Client: What is the target?

Consultant: A cupin domain-containing protein, or possibly one domain of it.

Target sequence: MAFYRLFTGPDGQSHMEEYKPPNEMPATGLVFRKHEPGNFIDWHTAPRKQFLVTLEGEVEIGLGDGTVYRLGPGDMMLAEDLDGQGHTTRAVGEIPRVSIAIPVE

Client: And which site does this nanobody address?

Starting sequence: EVQLLESGGGLVQAGDSLRLSCAASGRTLKTYVMGWFRQAPGKEREFVAAILEGGDLPYYADSVKGRFTISRDNAKNTVYLQMNSLKPEDTAIYYCAALRRTIIVKVKDPSEYDYWGQGTQVTVSS

This is the structural model for those sequences.
């Protein structure tokens, strides 16, 4: 089970680091998502600061420097790369990716 | 085990195009990240291009971006490198490589790649 933070660096590129979330964070919503295997979202930024939790399946996150992360069930990512080149997102594996997005303040 | 065999190299003039092919045997490439690297005499092997197993996300070295295109055909178990607008600086032995999926991969790093072809020579004269 991994916790990551995805953010925009001074080079305009998204970076990923290990992250330890606080015990509590104010949240403004909860969004359930399902994507079939192979679903691909080309370079994009996070629409807002949000936690993303993968519940089933796997997702591939691609960064501009060629580093690629694979997240599975129970992995969490705080997405706050709100500008710059952003990242790519692909549902991978053999079953649909089921996830929740939790916008946070 | 994966065995990789490059083809399509040769001698061309500056401005010409070439298409390299990398055929695999032993296992399907479908689940591998595929990369092209090159090595000029007296230099270290350098990253050229990579394509993720899904086929939708290519990466390129800055020196080839806009001129080279990587693609894959999983039905033929083959990866390609289309090289347009070739320059004398592109002269090198070109290697195909395969990277077995892990949780975190660095597709531009040659030390990440598990299998390598023997290479094919590309020479670009002015």
């Amino acid at each position: 089970m991994a916790f990551y933070r995805l953010f925009t660096g001074p080079d305009g590129q998204s970076h990923m680091e290990e992250y330890k979330p606080p015990n509590e964070m104010p949240a403004t919503g909860l969004v359930f998502r399902k994507h079939e295997p192979g679903n691909f979202i080309d370079w994009h930024t996070a629409p807002r600061k949000q936690f993303l939790v993968t519940l089933e399946g796997e997702v591939e996150i691609g960064l501009g420097d060629g580093t690629v992360y694979r997240l599975g069930p129970g992995d969490m990512m705080l997405a706050e790369d709100l500008d710059g080149q952003g990242h790519t997102t692909r549902a991978v594996g053999e079953i649909p990716r089921v996830s929740i997005a939790i916008p946070v303040e | 085990e994966v065995q990789l065999l490059e083809s399509g190299g040769g001698l061309v003039q500056a401005g010409d195009s070439l298409r390299l092919s990398c055929a695999a045997s032993g296992r399907t490439l479908k689940t591998y990240v595929m990369g092209w690297f090159r090595q000029a005499p007296g230099k270290e092997r350098e990253f050229v291009a990579a394509i993720l197993e899904g086929g939708d996300l290519p990466y390129y070295a800055d020196s080839v971006k806009g001129r080279f295109t990587i693609s894959r055909d999983n039905a033929k178990n083959t990866v390609y490198l289309q090289m347009n607008s070739l320059k004398p600086e592109d002269t090198a032995i070109y290697y195909c490589a395969a990277l077995r999926r892990t949780i975190i991969v660095k597709v531009k790093d040659p030390s990440e790649y598990d299998y390598w072809g023997q290479g094919t020579q590309v020479t670009v004269s002015s």

Consultant: A surface made mostly of strands, including target Phe40, Glu60, Gly66 to Arg70, Thr88 and Arg90, with Trp43 and Asp65 in loops. The binder's CDR3 pairs its backbone with the Gly66 to Arg70 strand, while CDR2 lies against Phe40, Trp43 and Arg90. Numbering is sequential along each chain, with no antibody scheme. Every structure and binding verdict here comes from computation, not experiment.

Client: What does L57I do in CDR2?

Consultant: The modelled interface deteriorates sharply. Binder Leu57 rests against target Phe40, Trp43 and Thr88, whereas the isoleucine variant cannot be placed reliably. Both are hydrophobic, so branching nearer the backbone probably fits this patch poorly.

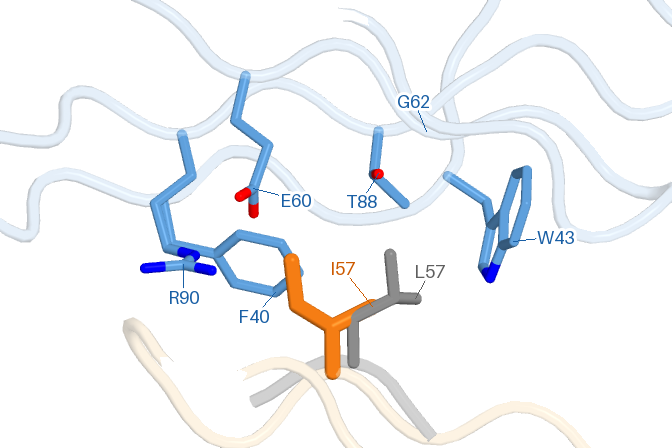
L57I near target Phe40, Trp43 and Thr88, with the old side chain gray, the new one orange and target residues blue. Each close-up shows one of several predicted models, with close polar atoms joined by dashes; the discussion ignores those that don't recur across predictions.

Client: And L52N, in the same loop?

Consultant: It brings a large deterioration in the modelled interface. Binder Leu52 lies against target Val68, and with asparagine no dependable binding mode emerges. A polar amide is presumably a poor partner for valine.

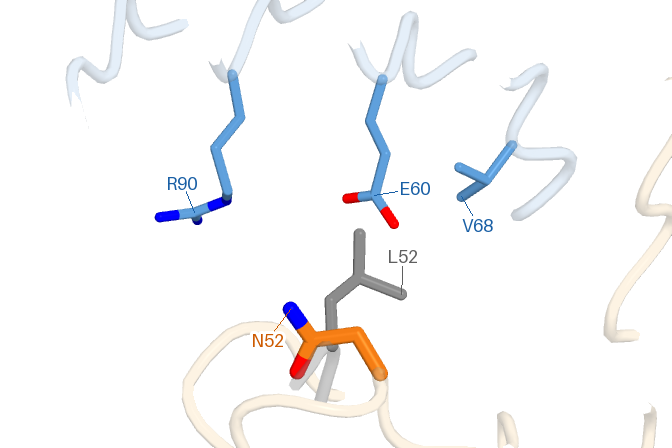
L52N near target Glu60, Val68 and Arg90.

Client: What about T102G in CDR3?

Consultant: The modelled interface improves, and this variant becomes the parent, the design that subsequent substitutions build on. Binder Thr102 has no stable contact, and glycine only grazes target Arg70. Elsewhere, binder Leu52 and Arg101 now lean on target Glu60, and binder Glu53 forms a salt bridge with target Arg90. Glycine's flexibility may let the loops settle.

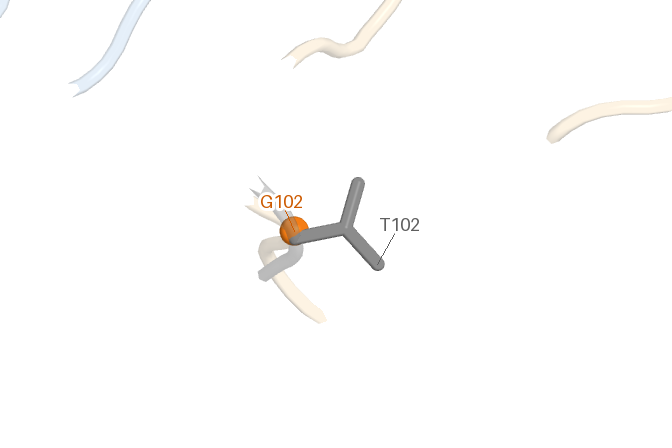
T102G, with no target residue close enough to draw.

Client: How does E112A fare?

Consultant: The modelled interface deteriorates. Neither residue at this CDR3 position holds a contact with the target, but binder Arg101 shifts its packing from target Glu60 to the like-charged Arg70. The effect is probably indirect, through loop shape.

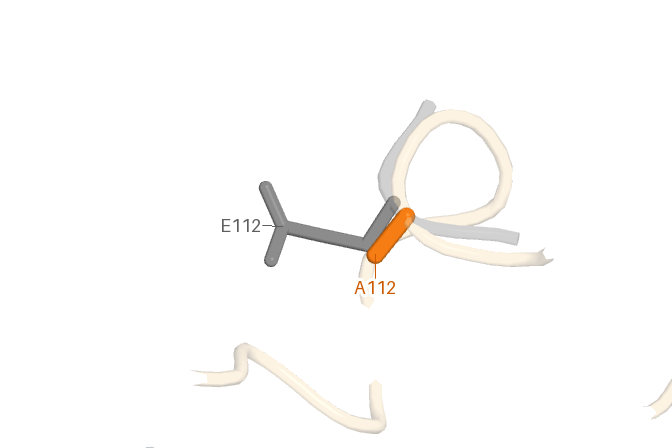
E112A, with no target residue within drawing range.

Client: What happens with V107T?

Consultant: The modelled interface is essentially unchanged, so the parent stays. Threonine keeps this CDR3 position's backbone hydrogen bond to target Gly66 and trades valine's packing there for another hydrogen bond. The similarly shaped side chains seem interchangeable.

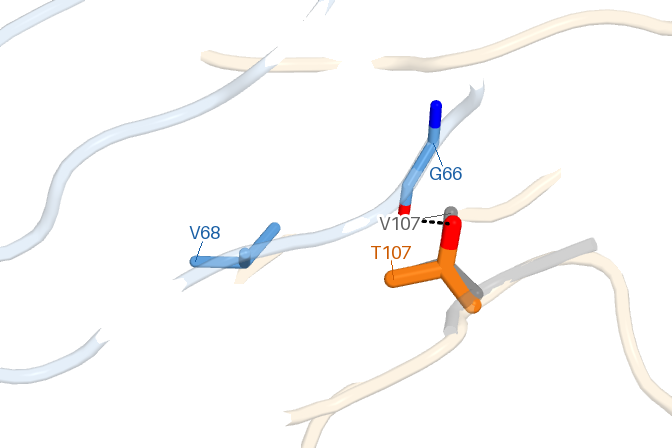
V107T beside target Gly66 and Val68.

Client: And I103P in CDR3?

Consultant: Here the modelled interface deteriorates. Proline retains isoleucine's backbone hydrogen bond with target Arg70, but binder Leu52 and Arg101 stop packing against target Glu60. The rigid ring may reposition its neighbours in this parent.

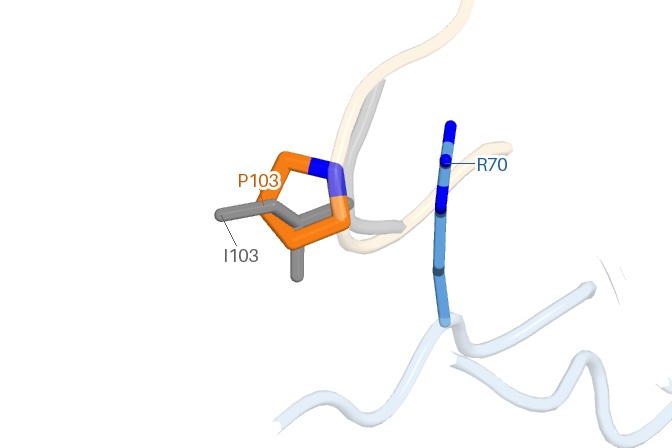
I103P beside target Arg70.

Client: What comes of L52I/D56G/R101N?

Consultant: The modelled interface deteriorates severely, leaving no trustworthy pose. In the parent, binder Leu52 touches target Glu60 and Val68, binder Asp56 lies on target Phe40 and pairs with Arg90, and binder Arg101 pairs with target Glu60. Both salt bridges lose their charged binder partner, but no single substitution can be blamed.

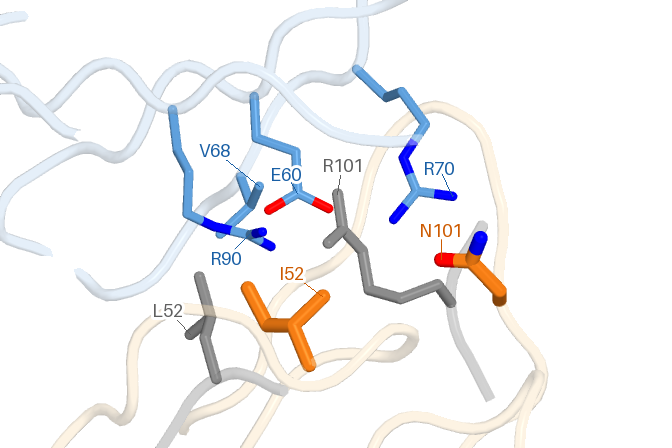
R101N and L52I near target Glu60, Val68, Arg70 and Arg90.

Client: How about E53D/I103P/I104E?

Consultant: Together they make the modelled interface deteriorate. Binder position 53 switches its salt bridge from target Arg90 to Arg70, Pro103 keeps the backbone bond, and Glu104 adds target Thr67 to isoleucine's contact with Tyr69. Meanwhile, binder Asp56 loses target Phe40 and Arg90, which may outweigh the gains. Proline alone already hurts this parent, so the other substitutions are hard to judge.

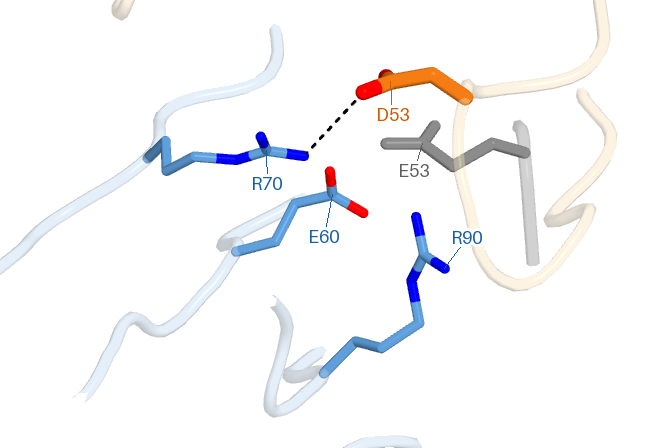
E53D among target Glu60, Arg70 and Arg90.

Client: And E53N/D56F/V107Y?

Consultant: The modelled interface deteriorates greatly, and the binder's position becomes uncertain. Both binder acids that pair with target Arg90 are gone, and a bulky ring replaces the valine against target Gly66. Lost charge or crowding could be responsible.

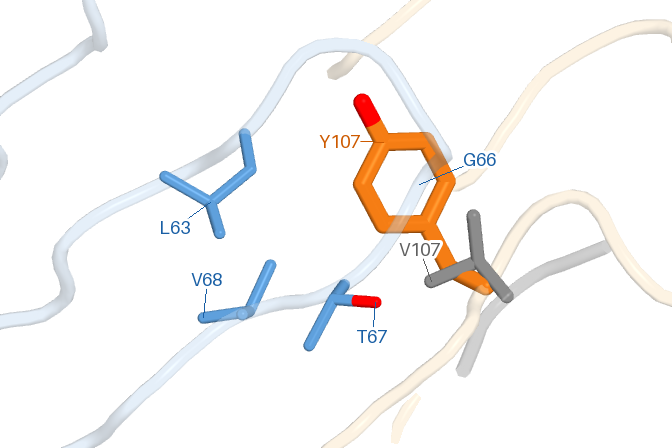
V107Y near target Leu63, Gly66, Thr67 and Val68.

Client: What does K108R do in CDR3?

Consultant: It makes the modelled interface deteriorate sharply. Binder Lys108 lies against target Asp65 and Gly66, while arginine yields no credible placement. The charge is conserved, so the broader tip may be awkward here, though the contacts do not establish that.

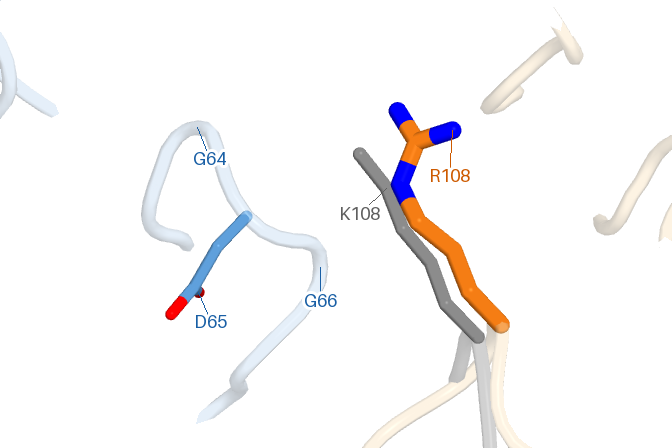
K108R near target Gly64, Asp65 and Gly66.

Client: And R101M, also in CDR3?

Consultant: The modelled interface improves, giving a new parent. Binder Arg101 forms a salt bridge with target Glu60 but sits near the positive Arg70 and Arg90. Methionine still packs against Glu60, and binder Glu53 gains a salt bridge with Arg70, although binder Leu52 leaves Glu60. Removing repulsion apparently outweighs the lost ion pair.

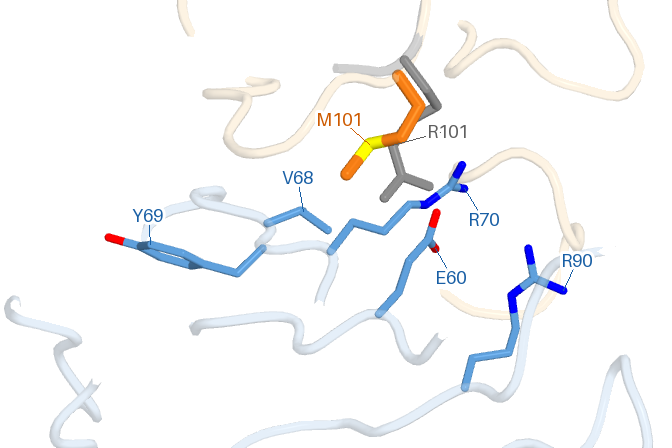
R101M near target Glu60, Arg70 and Arg90.

Client: What about D56E in CDR2?

Consultant: The modelled interface holds steady, and the substitution is not kept. Glutamate, like aspartate, rests on target Phe40 and pairs with Arg90, so either length seems to serve.

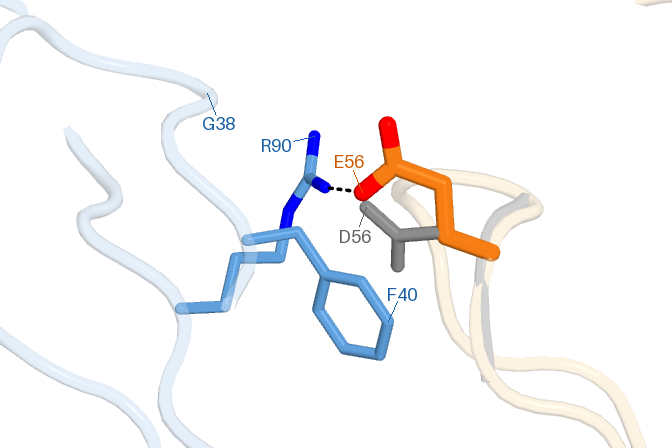
D56E beside target Phe40 and Arg90.

Client: How does G54F/D56E/Y59W fare?

Consultant: A large deterioration of the modelled interface follows. In CDR2, Phe54 presses on target Arg90, which glycine only brushes, and Glu56 keeps its salt bridge. Binder Trp59 retains tyrosine's hydrogen bond to the target Leu63 backbone but exchanges Trp43 for Val68. Since D56E alone is neutral, suspicion falls on the new rings, though the contacts show no clear cause.

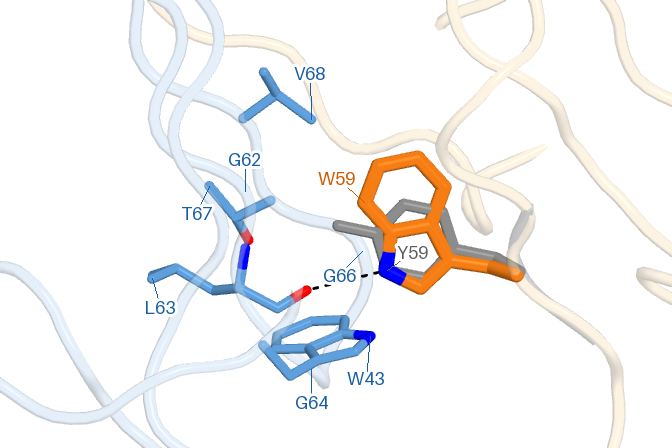
Y59W near target Trp43, Leu63, Gly66 and Val68.

Client: And D56I?

Consultant: The modelled interface deteriorates. Isoleucine still touches target Phe40 but cannot form aspartate's salt bridge with Arg90, and binder Leu57 loses Phe40. With glutamate tolerated, this suggests that the negative charge matters.

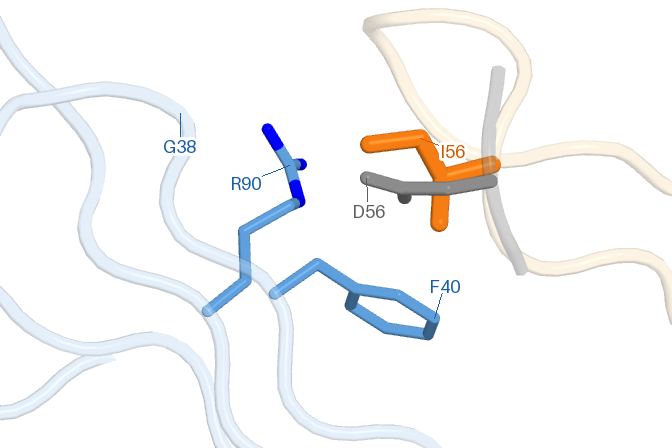
D56I beside target Phe40 and Arg90.

Client: What happens with L52Y/D56N/Y59F?

Consultant: The modelled interface deteriorates drastically, with no convincing arrangement of the chains. The binder gains bulk opposite target Val68, loses a charge facing Arg90, and loses the hydroxyl that presumably bonds to the Leu63 backbone. Any of these could contribute.

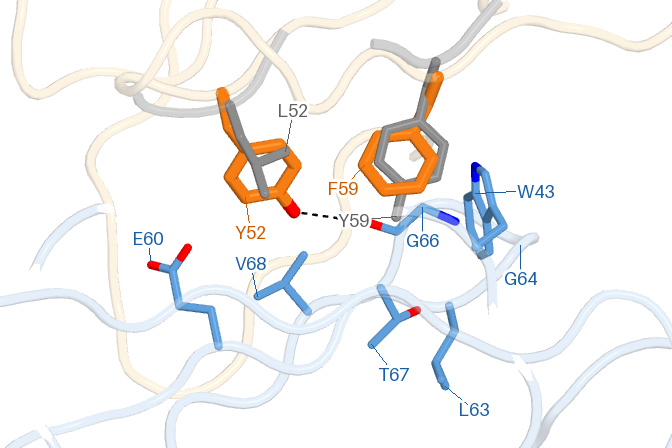
Y59F and L52Y near target Trp43, Leu63 and Val68.

Client: And D56E/I103P/K106R?

Consultant: With these the modelled interface improves, and the variant takes over as parent. Binder Glu56 keeps target Phe40 and Arg90, Pro103 keeps the backbone bond to Arg70, and Arg106 in CDR3 only skims Gly66 and Thr67, as lysine does. These contacts do not explain the gain, and no substitution earns the credit alone. Proline hurts the earlier parent carrying Arg101, so its effect may depend on context.

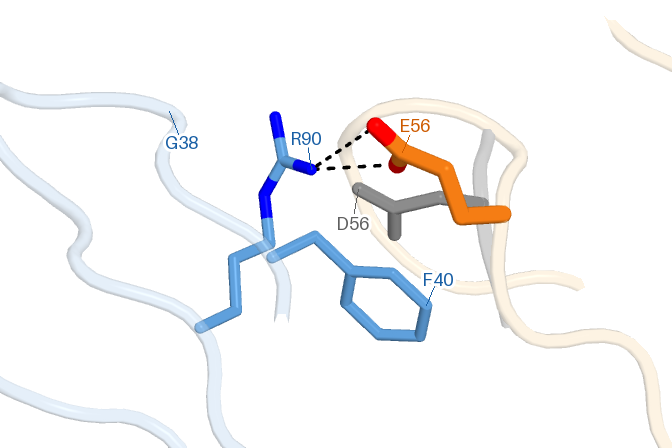
D56E near target Gly38, Phe40 and Arg90.

Client: What about E56D/Y59Q/G102Q?

Consultant: The modelled interface deteriorates markedly, and no reliable complex forms. Aspartate at 56 serves earlier parents, so the likelier causes are replacing binder Tyr59, which engages target Leu63 and Gly66, or losing the flexibility of binder Gly102 beside target Arg70.

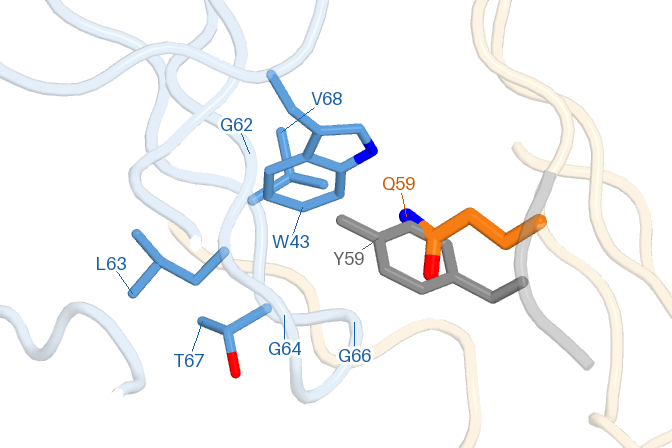
Y59Q near target Trp43, Leu63 and Gly66.

Client: And L52S?

Consultant: The deterioration in the modelled interface is large. Serine loses leucine's contact with target Val68, and binder Tyr59 loses its hydrogen bond to target Leu63. As with asparagine, a smaller polar residue seems unable to replace that packing.

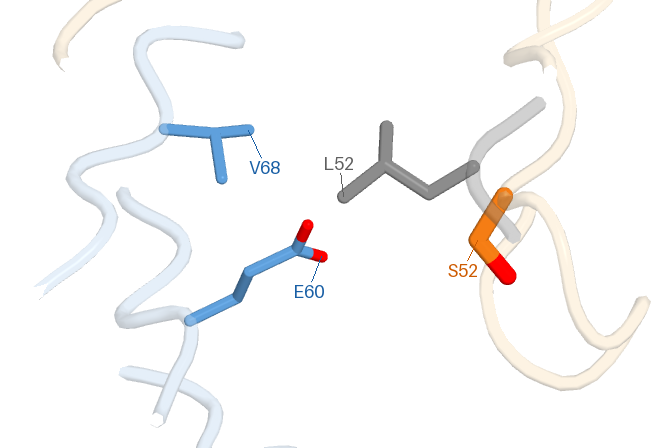
L52S near target Glu60 and Val68.

Client: Which design comes out best overall?

Consultant: The one carrying D56E/R101M/T102G/I103P/K106R. Its modelled interface is greatly improved over the start and is predicted with confidence.

Final sequence: EVQLLESGGGLVQAGDSLRLSCAASGRTLKTYVMGWFRQAPGKEREFVAAILEGGELPYYADSVKGRFTISRDNAKNTVYLQMNSLKPEDTAIYYCAALRMGPIVRVKDPSEYDYWGQGTQVTVSS

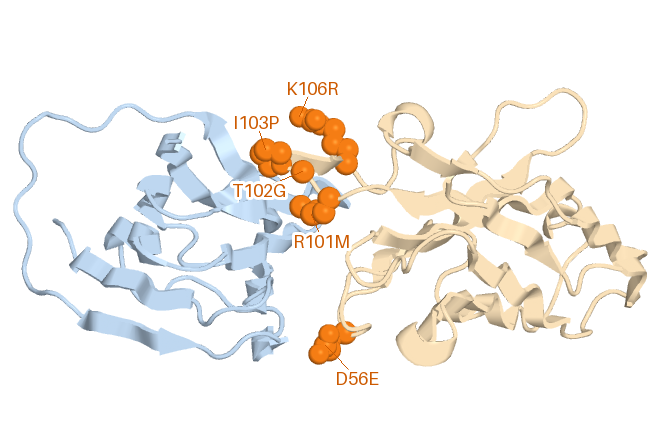
The final complex, with the target pale blue, the binder pale orange and side chains that differ from the start as orange spheres.

Client: So what does this target want from a binder?

Consultant: The predictions favor a CDR3 whose backbone, at positions 103, 105 and 107, pairs with target Arg70, Val68 and Gly66, with binder Ile104 against target Tyr69. They favor glycine at 102, lysine at 108 beside target Asp65, and uncharged methionine at 101, which ends up against target Val68 and Arg70. Valine or threonine serves at 107.

In CDR2, they favor leucine at 52 against target Val68, leucine at 57 against Phe40, Trp43 and Thr88, and either acid at 56 facing Arg90. Binder Tyr59, bonded to the target Leu63 backbone, looks worth keeping, although it is only ever replaced in combinations.

They disfavor small polar residues at 52, losing the charge at 56, and arginine at 101 near the target's arginines. Even conservative substitutions such as L57I and K108R are predicted to be very costly.